The target was the ANTAR domain-containing protein of Paeniglutamicibacter sulfureus.

Target sequence: MREALASRDVIGQAKGILVERYKLTAAEAFTLLAQASSRSNIKLVNVAGHLANTGNFPSPEPSSASV

Starting minibinder: SEEEREIKRLARQAIDVAKAWAKDVEDEDDEEILELLRRILEVLKKILSGDFGQVDALEELLEELEEIGDEDAEDYREALIDLLRQIIRLLRRL

This is the structural model for those sequences.
Amino acid sequence: MREALASRDVIGQAKGILVERYKLTAAEAFTLLAQASSRSNIKLVNVAGHLANTGNFPSPEPSSASV
Amino acid sequence: SEEEREIKRLARQAIDVAKAWAKDVEDEDDEEILELLRRILEVLKKILSGDFGQVDALEELLEELEEIGDEDAEDYREALIDLLRQIIRLLRRL
């Protein structure tokens, strides 16, 4: 029960961050989570958790573009 | 040509959603959803290769997707429906 609630809660938190940050619909926000999940090969709930905790999508590769 | 680029962009997003969904249900052995997702992926890959004659195939798959009543997959389902509707709308303008 507690873990199932935390999973739904964290996905909702991640969607809310994306909705506000990018002015998206809930469906569009979920699409971004799914995109990150698919491209990183990380389960969507874990992508959502990383975003909710750090504010950033997880990076699947060490190579980085300059900022 | 701009519409074709947008169609491919949406198709890549839809592929990402479908793959994430398939990965999520893989452990549950839901063969009906997995087979539907495979069919959707097949059509989307054709679109990425430039085969834009897929309107009827997508409409049929969208109807099947809308009939799924799995509350646990509601986020995946709604995101994929939204993307397929946009793709169909653009394909009809070609």

All structures and binding outcomes here were predicted, and none was tested by experiment.

## Mutant 1

The starting design, the first parent, received Q to L at position 13, K to N at 23, D to Y at 75 and Y to W at 76. Q13 had rested against target T31, and K23 had grazed target N41 and K43. D75 had formed a salt bridge with target K15 and touched F30, while Y76 lay against target F30 and L44.

Predicted binding went down. Both new aromatic residues touched target F30, but the salt bridge disappeared and L13 left T31. Either loss could have contributed.

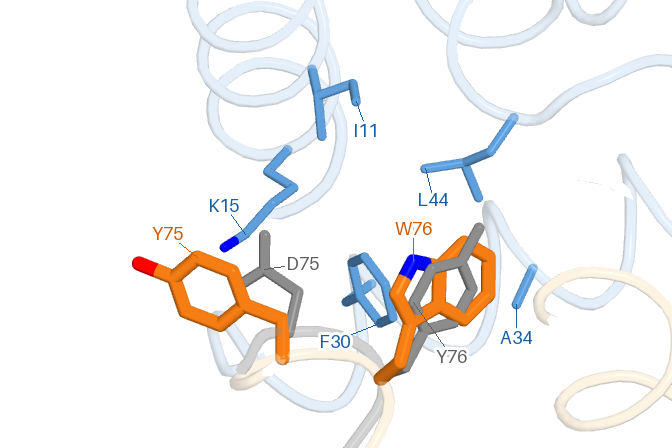
Y to W at 76 and D to Y at 75 near target I11, K15, F30, A34 and L44, with old side chains gray, new ones orange and target residues blue. The close-ups each come from a single predicted structure, whose polar contacts are dashed; only those that persist from model to model count as bonds in the text.

## Mutant 2

I to L at position 33 changed a helix 2 residue that had no lasting contact with the target. When it was introduced into the parent, modelled binding was essentially unchanged. Leucine made no steady contact either, and the substitution was not kept.

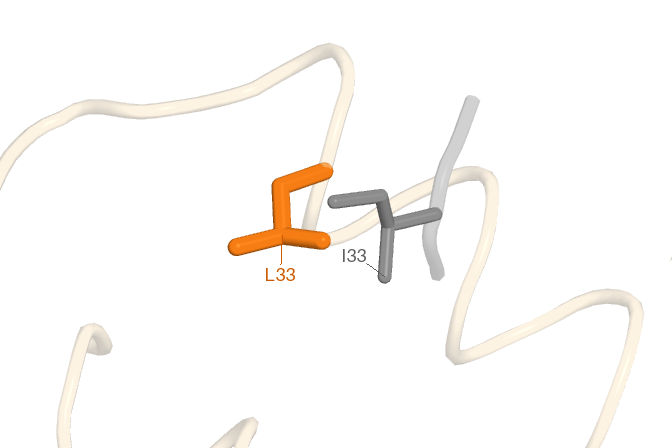
I to L at 33, with no target residue close enough to draw.

## Mutant 3

V to A at position 17 was paired with L to M at 83. V17, on helix 1, had sat against target T31 and A34, while L83, on helix 4, just reached T31.

The pair appeared inconsequential for predicted binding, and the parent stayed. A17 only brushed target A34, but M83 settled against T31 and binder K23 against target N41 and I42. Gains and losses may have cancelled.

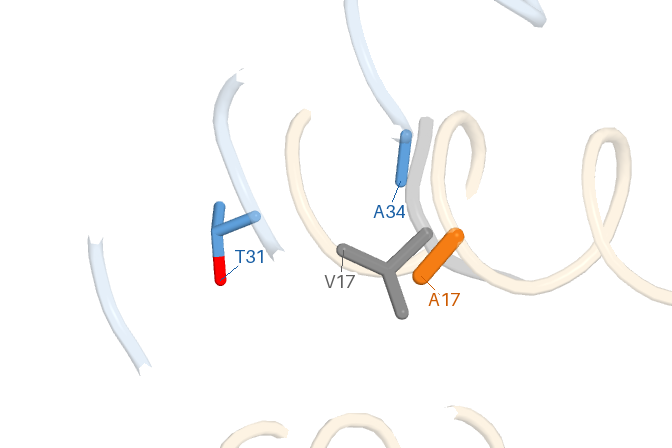
V to A at 17, with target T31 and A34.

## Mutant 4

This mutant combined D to G at position 16, K to E at 23, A to K at 79 and L to V at 83. D16 had touched target Q35 and hydrogen-bonded to S38. The others had made light contacts: K23 with target N41 and K43, A79 with target A27, F30 and T31, and L83 with T31.

Adding these was expected to make binding far weaker. No reliable complex emerged, so contacts could not explain why. Glycine may have cost a hydrogen bond and helix stability, or lysine may have crowded the interface.

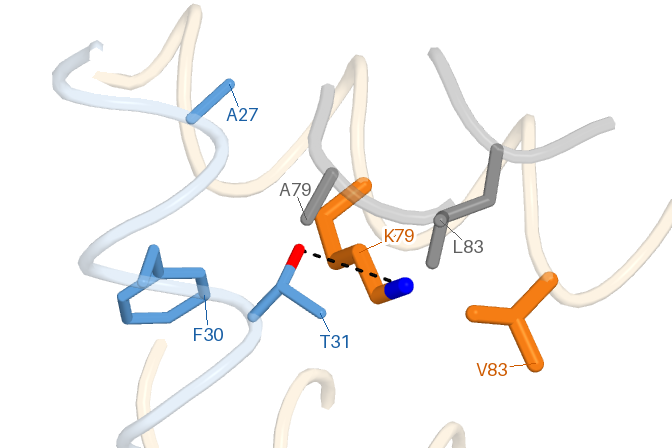
A to K at 79 and L to V at 83, with target A27, F30 and T31.

## Mutant 5

K to M at position 23 replaced the helix 1 lysine that skimmed target N41 and K43. Computed binding went up, and this mutant became the parent.

M23 nestled against both residues. Methionine is long and flexible like lysine but uncharged, so it could probably lie along the hydrocarbon part of target K43 without repulsion.

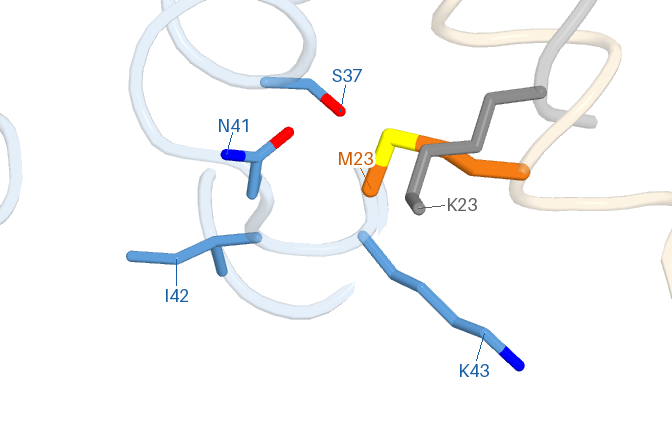
K to M at 23, with target S37, N41, I42 and K43.

## Mutant 6

The substitutions were K to R at position 19, D to L at 72, A to S at 79 and L to V at 83. D72 had formed a salt bridge with target R8. K19 had grazed target S38, A79 target F30 and T31, and L83 target T31.

With these in the parent, predicted binding was left about the same, and none was kept. S79 pressed against target F30 and hydrogen-bonded to T31, perhaps offsetting the loss of the R8 bridge and of binder M23's contact with target K43.

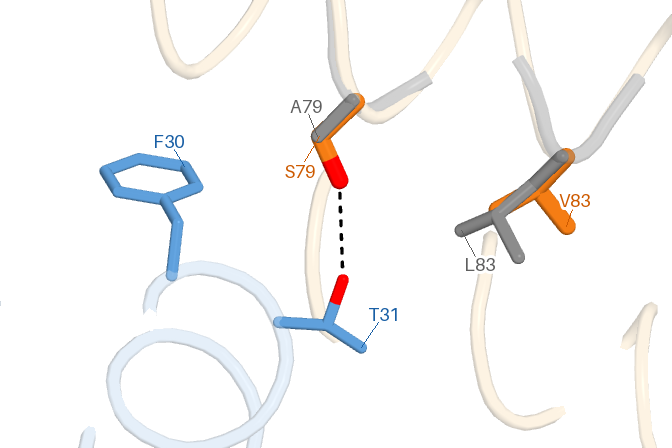
A to S at 79 and L to V at 83, with target F30 and T31.

## Mutant 7

K to H at position 19 came with three helix 4 substitutions: D to V at 82, L to I at 84 and Q to R at 86. Only K19 had reached the target, faintly, at S38.

The set appeared beneficial to modelled binding, and all four were carried forward. H19 lay against target S38 and hydrogen-bonded to it, while R86 formed a salt bridge with target E28. V82 brushed target A27, and I84 made no regular contact. The new polar interactions were plausible causes, though neither was tested alone.

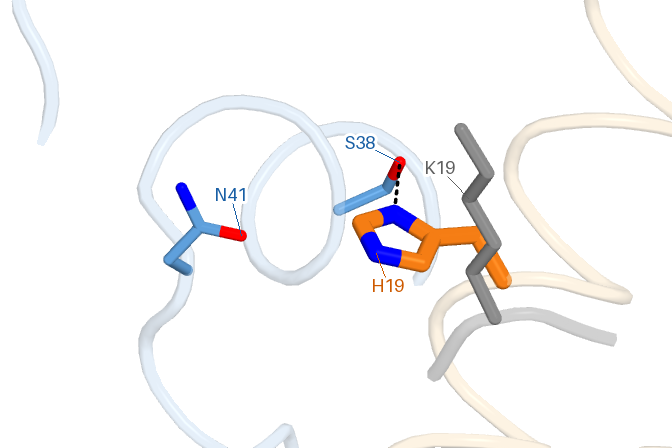
K to H at 19, with target S38 and N41.

## Mutant 8

This mutant carried D to L at position 16, V to M at 17, A to R at 20 and D to E at 75. In the parent, D16 engaged target Q35 and S38 and now also paired with R39. V17 touched target T31 and A34, A20 target A34, and D75 target K15 and F30.

Together they were predicted to make binding much weaker, and the binder could not be placed with confidence. Arginine may not have fitted where alanine had, and leucine could not supply D16's polar bonds.

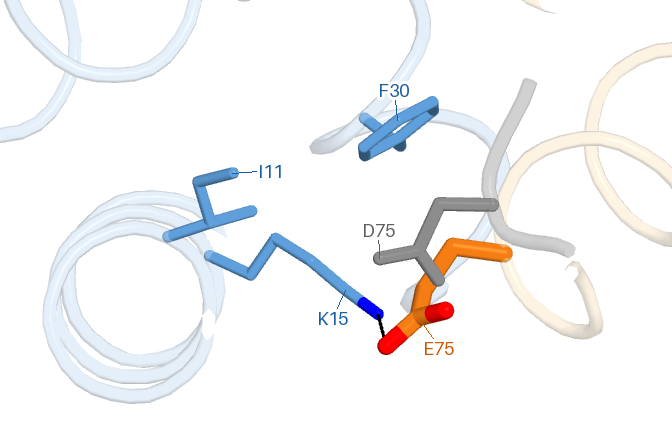
D to E at 75, with target I11, K15 and F30.

## Mutant 9

The binder received L to A at position 44 and E to P at 71. Its L44, on helix 2, had made no steady target contact, and E71 had only skimmed target R8.

Predicted binding rose, giving a new parent. A44 remained out of contact and P71 still skimmed target R8, so the contacts did not explain the gain. Proline can suit the first turn of a helix, but any such effect on helix 4 was conjecture.

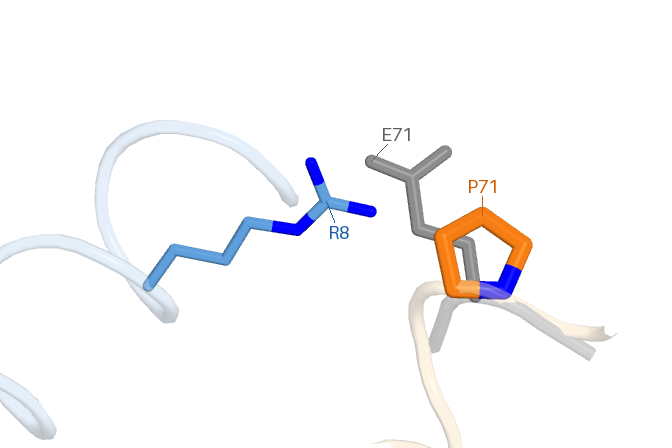
E to P at 71, with target R8.

## Mutant 10

The substitutions were H to T at position 19, A to Y at 20, D to N at 72 and L to Y at 83. H19 had bonded to target S38, A20 had met target A34, D72 had paired with target R8, and L83 had grazed target T31.

When they entered the parent, computed binding was greatly weakened. The binder shifted, with Y20 against target A34, Q35 and S38, and Y83 hydrogen-bonded to target T31 and the backbone of A27 and E28. However, positions 19 and 72 disengaged, Q13 lost target T31, and D16 lost target Q35 and its bond to S38. The bulky rings may have made their contacts by displacing better ones.

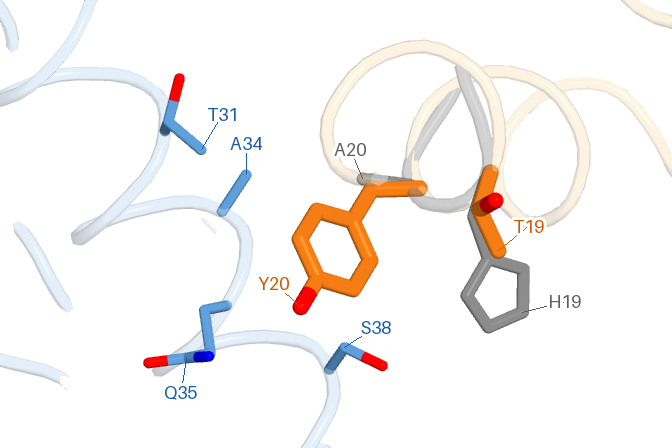
A to Y at 20 and H to T at 19, with target T31, A34, Q35 and S38 and the old binder laid onto the new pose.

## Mutant 11

S to G at position 49 altered a helix 2 residue outside the interface. It appeared inconsequential for predicted binding and was not retained. Glycine, like serine, had no consistent target partner.

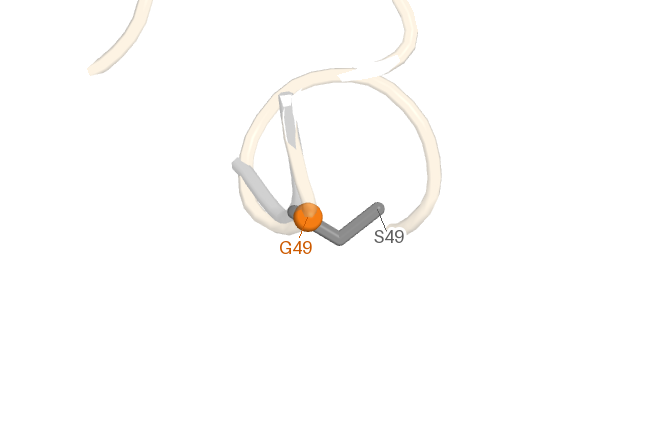
S to G at 49, with no target residue near enough to show.

## Mutant 12

K to R at position 46 exchanged another helix 2 residue without a target partner. Adding it was expected to make binding no different, and the parent stayed. Arginine preserved the charge and gained no lasting contact.

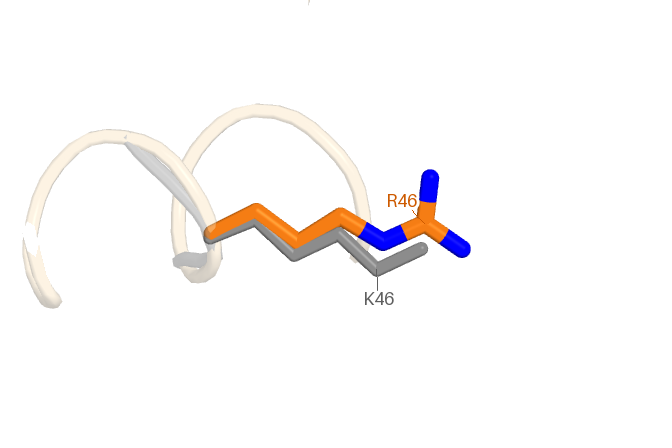
K to R at 46, with no target residue within drawing range.

## Mutant 13

This mutant combined V to M at position 17, D to E at 27, P to W at 71 and D to W at 72. V17 had touched target T31 and A34, and P71 had brushed target R8. D27 and D72 had formed salt bridges with target K43 and R8, respectively.

Modelled binding fell. M17 additionally reached target F30 and W72 met target A4, but both bridges vanished, as did the one from binder R86 to target E28. Extra nonpolar contact apparently did not compensate.

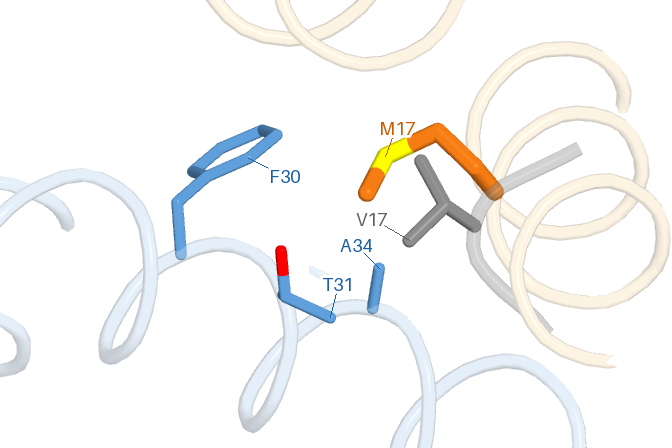
V to M at 17, with target F30, T31 and A34.

## Mutant 14

D to L at position 75 replaced the aspartate that paired with target K15 and leaned on F30. When it was introduced into the parent, predicted binding was weakened.

L75 still touched target F30 but could not form the salt bridge, just as tyrosine could not in mutant 1. This suggested that the charge mattered. Losses elsewhere may also have counted, since M23 left target I42 and K43, and R86 left target E28.

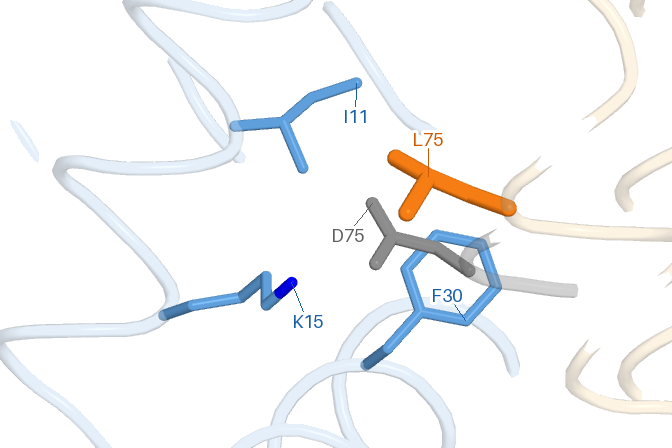
D to L at 75, with target I11, K15 and F30.

## Mutant 15

The substitutions were A to L at position 20, Y to F at 76, A to L at 79 and R to N at 86. A20 had sat against target A34, and Y76 against target F30 and L44. A79 had grazed target A27, F30 and T31, and R86 had paired with target E28.

The set appeared highly detrimental to computed binding and yielded no trustworthy pose. Enlarging two alanines may have held the surfaces apart, and asparagine lacked the charge for a salt bridge.

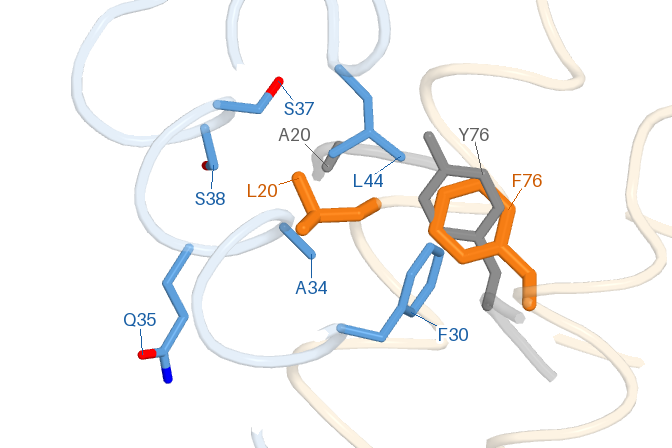
A to L at 20 and Y to F at 76, with target F30, A34, Q35, S37, S38 and L44.

## Mutant 16

This mutant carried Q to I at position 13, H to I at 19, Y to W at 76 and R to G at 86. Their target partners had been T31 for Q13, S38 for H19, F30 and L44 for Y76, and E28 for R86.

Adding them was expected to make binding far weaker. The complex was too uncertain for new contacts to be read. Removing the hydrogen-bonding histidine and the charged arginine together was one possible cause.

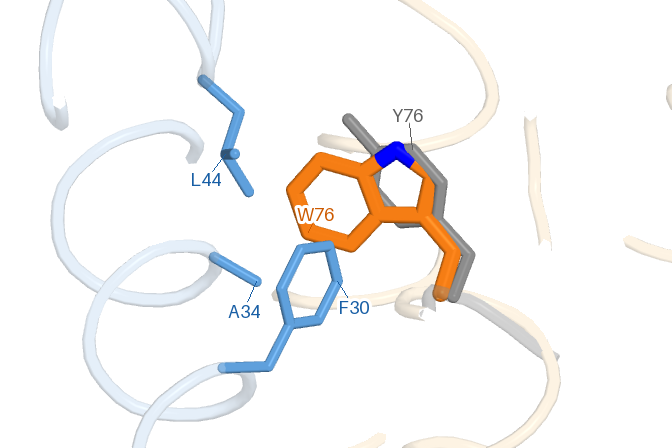
Y to W at 76, with target F30, A34 and L44 and the mutant laid onto the parent's pose.

## Mutant 17

V to F at position 17 was paired with A to S at 20. Both old residues had rested on target A34, and V17 also on T31.

Predicted binding went down. F17 reached target F30, S20 hydrogen-bonded to target S37, and H19 to target N41. However, Q13 lost target T31, M23 lost target K43, and R86 lost target E28. Added bulk in the middle of the interface may have disturbed the surrounding contacts.

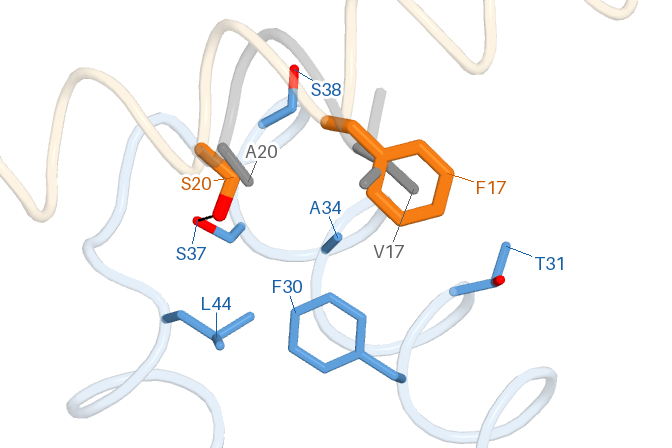
V to F at 17 and A to S at 20, with target F30, T31, A34, S37, S38 and L44.

## What the predictions favored

The best design was mutant 9, with far better predicted binding than the start and a confidently modelled interface. It had accumulated H19, M23, A44, P71, V82, I84 and R86.

Final sequence: SEEEREIKRLARQAIDVAHAWAMDVEDEDDEEILELLRRILEVAKKILSGDFGQVDALEELLEELEEIGDPDAEDYREALIVLIRRIIRLLRRL

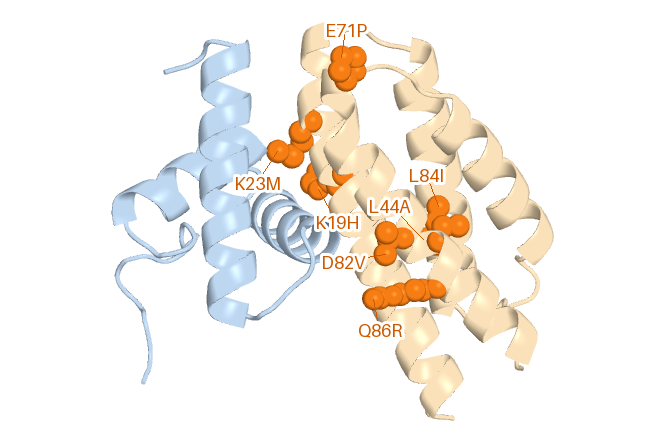
The final complex, with the target pale blue, the binder pale orange and side chains that differ from the start as orange spheres.

Binder helices 1 and 4 carried the interface. At its center, the predictions favored compact nonpolar side chains, V17 and A20, against target T31 and A34, with Q13 alongside and aromatic Y76 on target F30 and L44. Position 23 suited a long, uncharged side chain against target N41, I42 and K43, and methionine there was the only gain traced to a single substitution.

Around this center, they favored polar complementarity: D16 and H19 hydrogen-bonding to target S38, aspartates at 16, 27, 72 and 75 facing target R39, K43, R8 and K15, respectively, and R86 facing target E28. The acid at 75 had the most direct support, whereas the one at 72 was lost in one combination without a net penalty.

The predictions argued against a nonpolar residue at 75 and against bulky residues at 17, 20 or 79, although the evidence on bulk came entirely from combined substitutions. New contacts tended not to help when they came at the expense of existing salt bridges and hydrogen bonds.